# Designing an antibody Fv against a Rhodococcus PqqD family chaperone

The target is a PqqD family chaperone of lasso peptide biosynthesis from Rhodococcus, or possibly one domain of it.

Target sequence: MNLRNSVSMTRTDYGAVLLDQKNGSYFQVNEIGADMITALLDTNDPDRAVRALHDRYDAPLDDLRTDLLSYLQQLAQSGLIDDDLR

Starting Fv: VH: QVQLVQSGAEVKKPGASVKVSCKASGYTSYNDTINWVRQAPGQGLEWMGWINPYSGRTNYAQKVQGRVTMTADTSTSTAYMDLRSLRSDDTAVYYCARWDNSGIFAVFRGLDVWGQGTTVTVSS VL: DIVMTQTPLSLSVTPGQPASISCKSSQSLQYLKDINLLYWYLQKPGQPPQLLIYEASNRASGVPDRFSGSGSGTDFTLKISRVEAEDVGIYYCMQRLKRLGTFGQGTKVEIK

Folding the sequences together gives this model.
Amino acid sequence: MNLRNSVSMTRTDYGAVLLDQKNGSYFQVNEIGADMITALLDTNDPDRAVRALHDRYDAPLDDLRTDLLSYLQQLAQSGLIDDDLR
Amino acid sequence: QVQLVQSGAEVKKPGASVKVSCKASGYTSYNDTINWVRQAPGQGLEWMGWINPYSGRTNYAQKVQGRVTMTADTSTSTAYMDLRSLRSDDTAVYYCARWDNSGIFAVFRGLDVWGQGTTVTVSS
Amino acid sequence: DIVMTQTPLSLSVTPGQPASISCKSSQSLQYLKDINLLYWYLQKPGQPPQLLIYEASNRASGVPDRFSGSGSGTDFTLKISRVEAEDVGIYYCMQRLKRLGTFGQGTKVEIK
């Protein structure tokens, strides 16, 4: 799971900004979203990403997994990630 | 349908500490923050700081840095603001308020749910 | 800190007439194109503050359409097209460009 080549991410006070350089679109991502994207890029494995988030957030693993999967769908629908896993 | 219910009024002497609680009911996101805002009698609103209860991240205003600690207990859905070394000018109504951050894309809707306020009086 | 300056500090309005409140920030509040992190709150007597306007111009849920926000950068305006008795209270602008927000001094609105 990778950001598309045209997409860059910059951390901010509120999470991150994703810039799609191909079409000039900006996407503001909140702190947990930025942490999730970072964990996925570091691990390239949704299960490992969930466990890394669980180390940082006092939330049940199953809740974090549900949120991660929903967030991946939102990123894919926005054209921000390569959707080659499905 | 989020509600924030705060602990009751407190009377303290200078030099003491006070701990105000803020219990959330209803749905909350793991990225929501609980923000503490105070209002001295006849004065405006002053933002004191915030906590993300689930990550433990905090930010405090310079004016109260070193005297304030914000904590949370996720098992009871309760946030706390502990203010130490009280002075007479800490007399105020203390509010907790939620900043909604649900979903992955940031939602900048502001402090949309407020507690009822807790009056703290510091007098000798 | 970003300083928020409201004018006027007090406003006495005949019912049914318009009201306008200005808020100026010491720095631009533009975060991204078309996103200014400026908020308006109303504190009615004896109540906690309530959100009226977010991101300079969007009405919060349940806020009547007689309230409107405008402006960008450093200059912002809250307008009430027809003031009603229930609109009495203190209006605050607030910035959240920084990790910790700051409020303006407040504008007291009362009925003549």

The site spans a strand (Y26 to V29), the adjoining N30 and E31, a helix face (Y71, Q74, L75, S78), and loops around Y14 and D58. Binder residues always carry VH or VL; unlabelled residues are the target's. Numbering is sequential along each chain.

All structures and outcomes here are computed, with no laboratory measurement of binding. Each candidate is compared with the template, the best design so far.

## VH Y30I

In CDR-H1, VH Y30 rests against A59 and D63 and hydrogen-bonds to D63. With isoleucine, the modelled interface deteriorates and the template stays. No reliable binding pose emerges, perhaps because isoleucine has neither the reach nor the hydroxyl to engage D63.

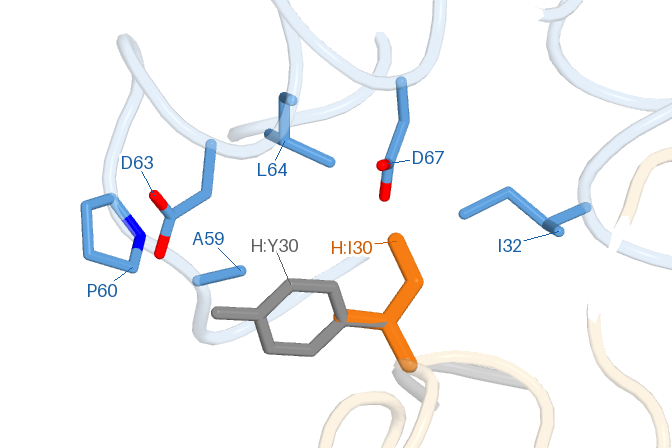
VH Y30I near A59 and D63, with the old side chain gray, the new one orange and target residues blue. Each close-up shows one of several predicted models, with close polar atoms joined by dashes; only those that persist from model to model count as bonds in the text.

## VH T33E, VH I104V and VL R96F

VH T33 has no consistent contact, and VL R96 touches and hydrogen-bonds to Y14. In CDR-H3, VH I104 lies against V29, G33, Y71, Q74 and L75, pairing backbones with N30. The modelled interface improves, and all three substitutions enter the template.

VH V104 keeps the backbone pairing and packs against Y71 and Q74. VL F96 only grazes Y14, and VH E33 sits near the like-charged E31. These contacts do not explain the gain, and no single substitution can be credited.

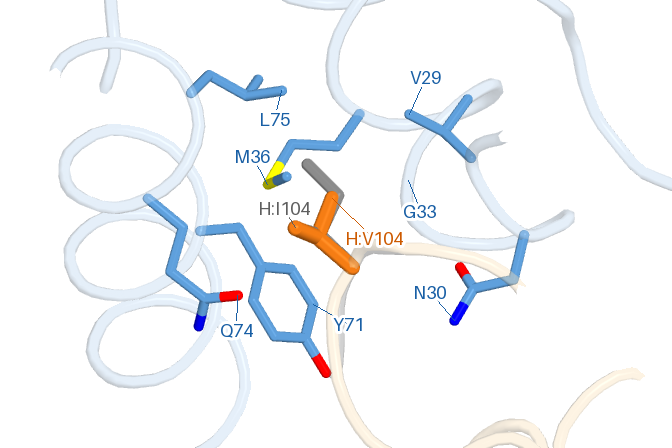
VH I104V among V29, N30, Y71, Q74 and L75.

## VH N101Q

VH N101, in CDR-H3, hydrogen-bonds through its backbone to N30. Glutamine is inferior by the score and is dropped. It keeps that bond and adds packing against N30, but VH V104 loses its backbone pairing there. The longer side chain may disturb the loop's fit.

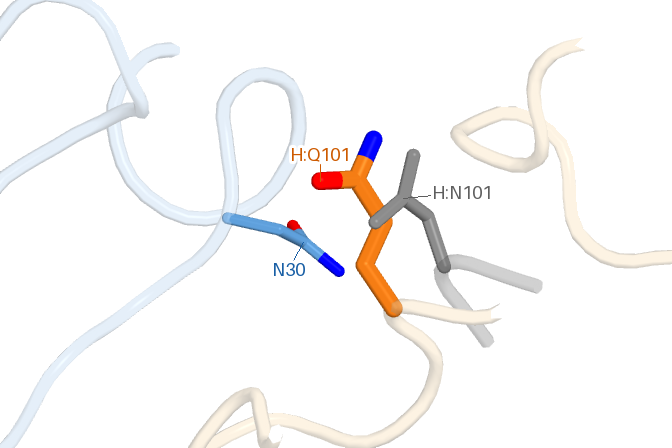
VH N101Q beside N30.

## VH R57Y, VL Y31Q and VL L32I

VH R57, in CDR-H2, forms salt bridges with E31 and D35. In CDR-L1, VL Y31 packs against Y14 and Q28 and hydrogen-bonds to T12 and Q28, while VL L32 brushes V17 and Q28.

The modelled interface deteriorates sharply, so none is kept. The Fv cannot be placed with confidence. Losing a charge pair and an aromatic ring together is a plausible cause, though their shares are unknown.

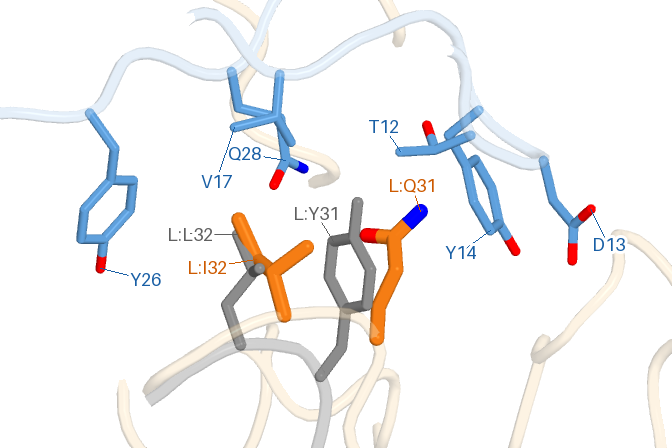
VL Y31Q and VL L32I near Y14, V17, Y26 and Q28.

## VL L97V

VL L97, in CDR-L3, makes only glancing contact with Y14. Valine proves superior by the score and joins the template. Its contact is just as light, leaving the gain unexplained.

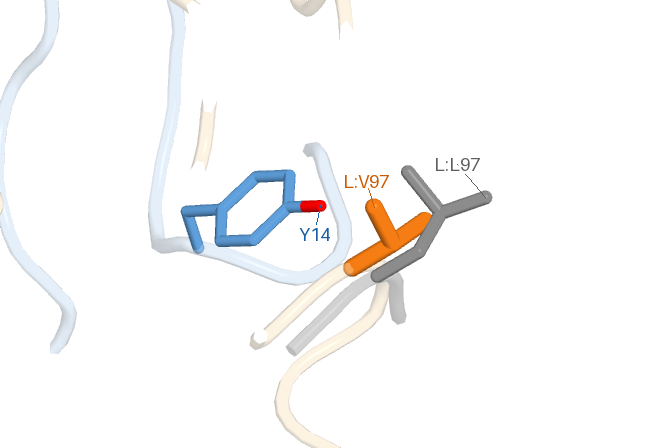
VL L97V beside Y14.

## VH V104L, VH F108R and VL F96W

VH V104 now lies against V29, Y71 and Q74, VH F108 against Y14 and Q28, and VL F96 skims Y14. This candidate is inferior by the score, and the template stands.

VH L104 additionally reaches G33 and L75, while VL W96 remains marginal. VH R108 trades the ring's packing for a hydrogen bond to Q28, and VL Y31 loses hold of Q28. Lost aromatic packing may outweigh the additions, but the substitutions are not separated.

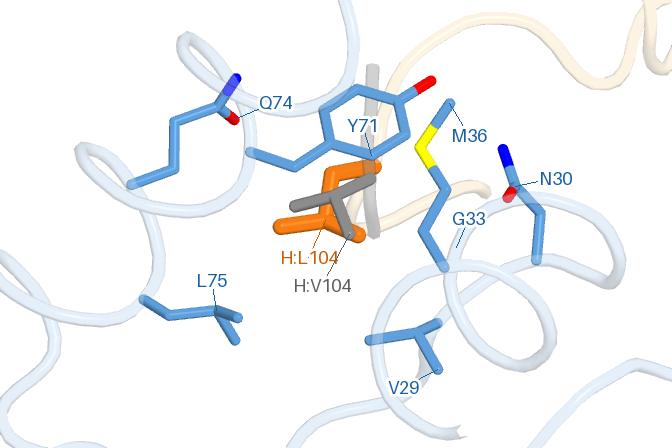
VH V104L among V29, G33, Y71, Q74 and L75.

## VH A106V

VH A106, in CDR-H3, is in faint contact with N30. The modelled interface is essentially unchanged, and alanine stays. Valine engages N30 no more closely, so its extra bulk appears tolerated but unused.

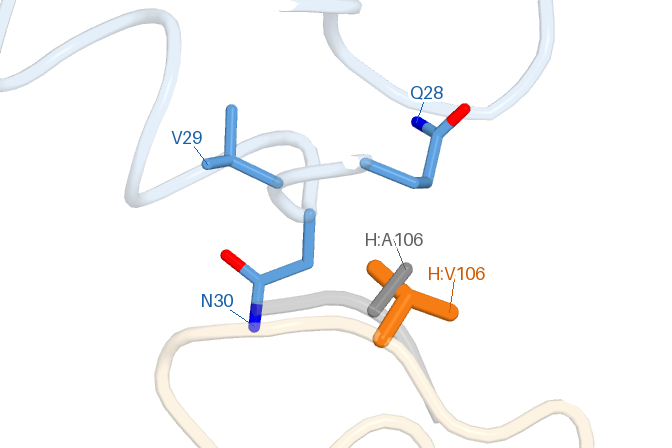
VH A106V near Q28, V29 and N30.

## VH S55Y, VH F105H and VL R99M

VH S55 touches Y57, and VH F105 nestles among F27, V29, Q74, L75 and L80. VL R99 contacts Y14, hydrogen-bonds to the D13 backbone and forms a salt bridge with E31.

By the score this candidate is far inferior, and it is discarded. Its pose is uncertain. A polar histidine may suit the largely hydrophobic patch poorly, but the lost charge or the bulkier VH Y55 could also matter.

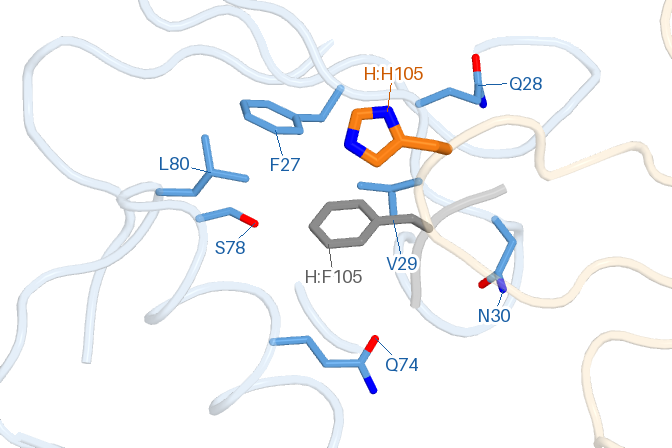
VH F105H laid onto the template's pose, near F27, V29, Q74 and L80.

## VH N101H, VH F105L and VL L32N

VH N101 bonds to N30, VH F105 occupies the patch around F27, and VL L32 now packs against V17 and Y26. A steep deterioration of the modelled interface leaves the template in place.

No dependable pose is found. Leucine is hydrophobic but lacks a ring's broad face, and asparagine brings polarity to a nonpolar contact. Any of the three substitutions could be responsible.

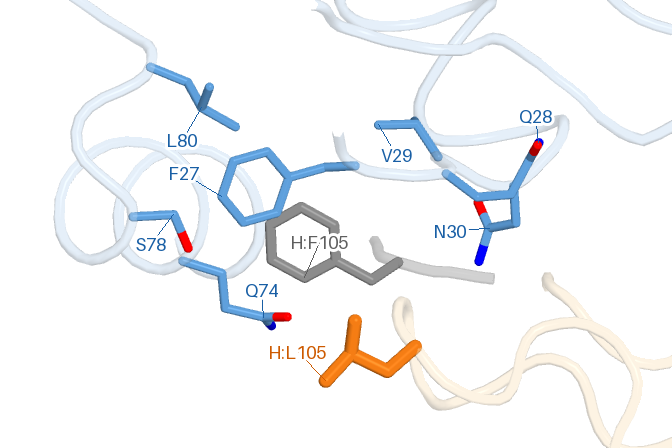
VH F105L laid onto the template's pose, near F27, V29, Q74 and L80.

## VL L37V

VL L37, in CDR-L1, packs against Y14. With valine the modelled interface improves, and this becomes the template. VL V37 recedes from Y14 while VH V107 gains contact with it, suggesting that the shorter side chain lets CDR-H3 settle closer.

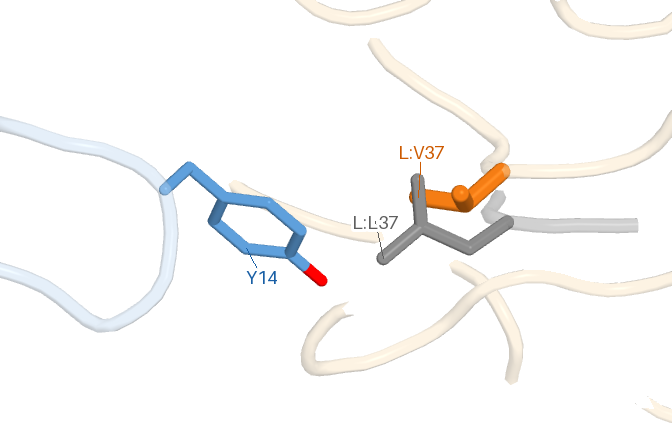
VL L37V beside Y14.

## VH F108L

VH F108, in CDR-H3, spans Y14 and Q28. Leucine is inferior by the score and is not adopted. It reaches only Y14, and VL Y31 loses its hydrogen bond to Q28 while gaining one to T12. As with arginine here, removing the ring seems to loosen the hold on Q28.

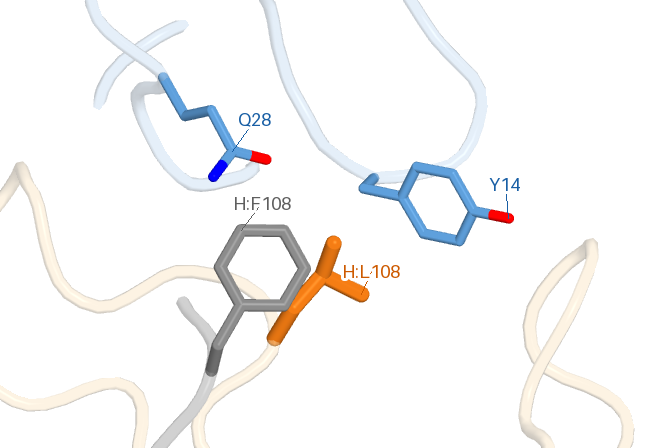
VH F108L near Y14 and Q28.

## VH R57L

VH R57 lies against E31 and forms a salt bridge with it. The modelled interface deteriorates with leucine, so arginine stays. VH L57 finds no lasting contact, and VL R99 loses its bond to D13. The acidic E31 probably favors a positive partner, which neither leucine nor the earlier tyrosine supplies.

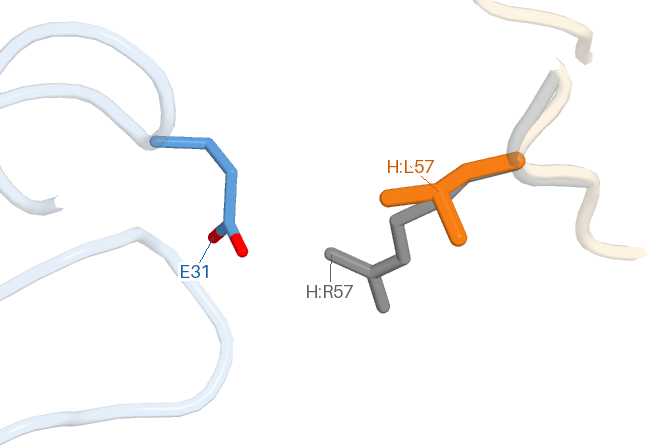
VH R57L beside E31.

## VL Y31H

VL Y31 packs against Y14 and Q28 and hydrogen-bonds to Q28. Histidine scores about level, and the template keeps tyrosine. The new ring preserves the Y14 packing and the Q28 bond, so either polar aromatic residue appears adequate.

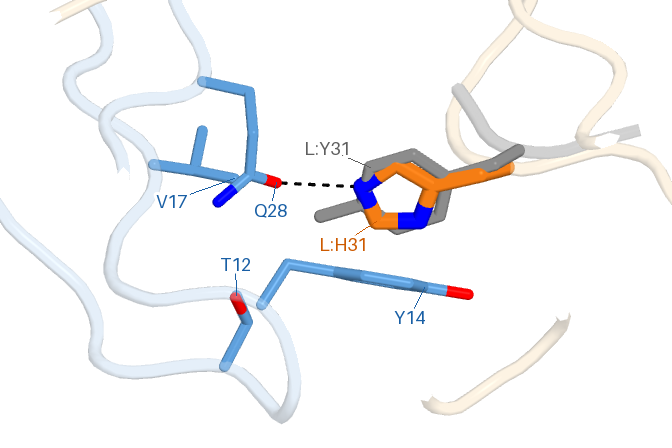
VL Y31H near Y14 and Q28.

## VH F105N

VH F105 contacts F27, V29, Q74, L75, S78 and L80. Asparagine is far inferior by the score and is rejected. It hydrogen-bonds to the Q28 backbone but gives up all that packing, and VH G103 loses its bond to N30. This lone substitution suggests that polar bonds cannot replace the large hydrophobic ring, consistent with the histidine and leucine candidates.

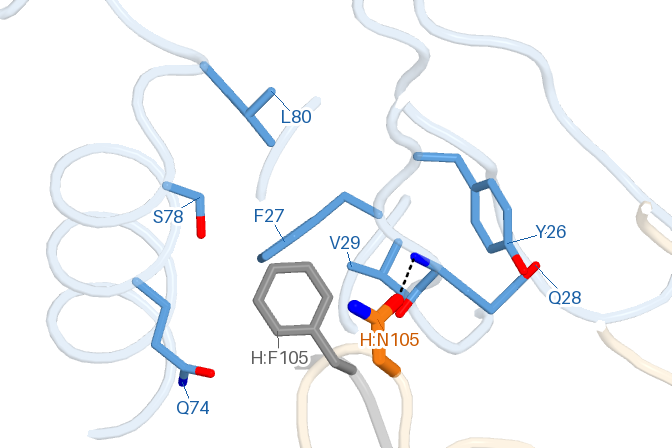
VH F105N near F27, Q28, V29, Q74 and L80.

## VH G103L

VH G103, in CDR-H3, hydrogen-bonds through its backbone to N30. With leucine the modelled interface deteriorates greatly, and glycine is retained. The new side chain only skims N30 and Q74. Both this position and VH A106 lose their bonds to N30, and VH F105 leaves Q74. The loop probably needs glycine's small size or backbone freedom.

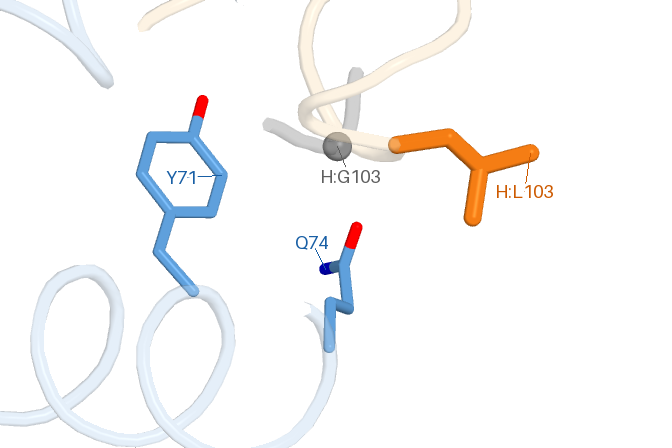
VH G103L near Y71 and Q74.

## VH N31G

VH N31, in CDR-H1, rests against I32. Glycine is superior by the score and is carried forward. It hardly meets I32, and VH Y30 loses contact with P60. The contacts offer no explanation, though relief of crowding or strain is possible.

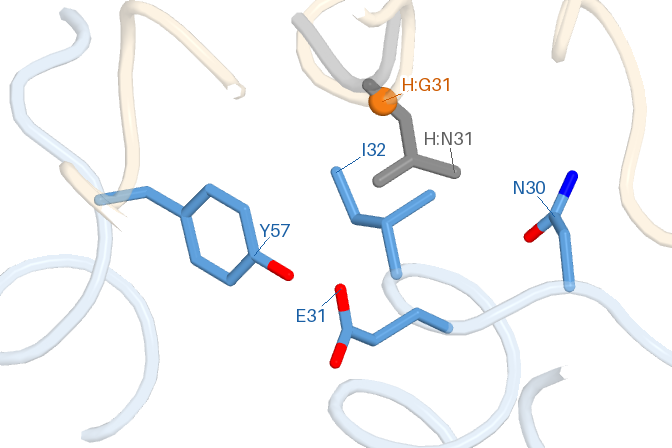
VH N31G near N30, E31 and I32.

## The resulting design and what the target wants

This last template is the best design, far superior to the start by the score, with a confidently predicted interface. It carries N31G, T33E and I104V in VH, and L37V, R96F and L97V in VL.

Final Fv: VH: QVQLVQSGAEVKKPGASVKVSCKASGYTSYGDEINWVRQAPGQGLEWMGWINPYSGRTNYAQKVQGRVTMTADTSTSTAYMDLRSLRSDDTAVYYCARWDNSGVFAVFRGLDVWGQGTTVTVSS VL: DIVMTQTPLSLSVTPGQPASISCKSSQSLQYLKDINVLYWYLQKPGQPPQLLIYEASNRASGVPDRFSGSGSGTDFTLKISRVEAEDVGIYYCMQFVKRLGTFGQGTKVEIK

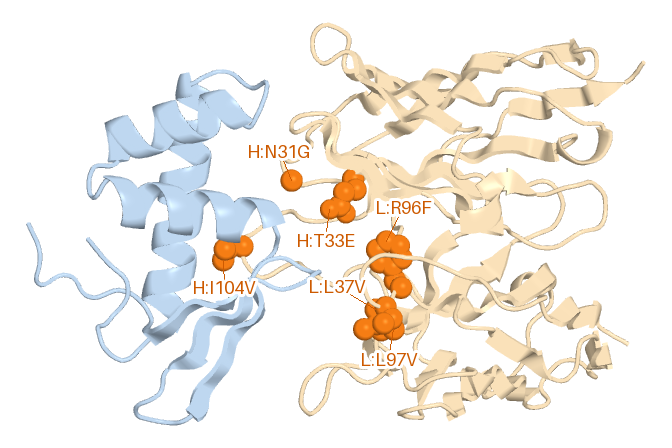
The whole final complex, with the target pale blue, the binder pale orange and side chains that differ from the start as orange spheres.

The predictions favor an interface centered on CDR-H3. They call for phenylalanine at VH 105 against F27, V29 and the helix face, and for a loop whose backbone bonds to N30, with glycine at VH 103 and asparagine over glutamine at VH 101. Valine serves at VH 104, although it was never tested alone.

Around Y14 and Q28, they favor rings: phenylalanine at VH 108, and tyrosine or histidine at VL 31. Elsewhere they prefer arginine at VH 57 opposite E31, and tyrosine at VH 30 reaching D63.

At the margins, smaller side chains are favored at VH 31, VL 37 and VL 97. The predictions argue against crowding the loop at N30, putting a small polar residue in the hydrophobic patch, or giving up the contacting rings and the salt bridge from VH R57.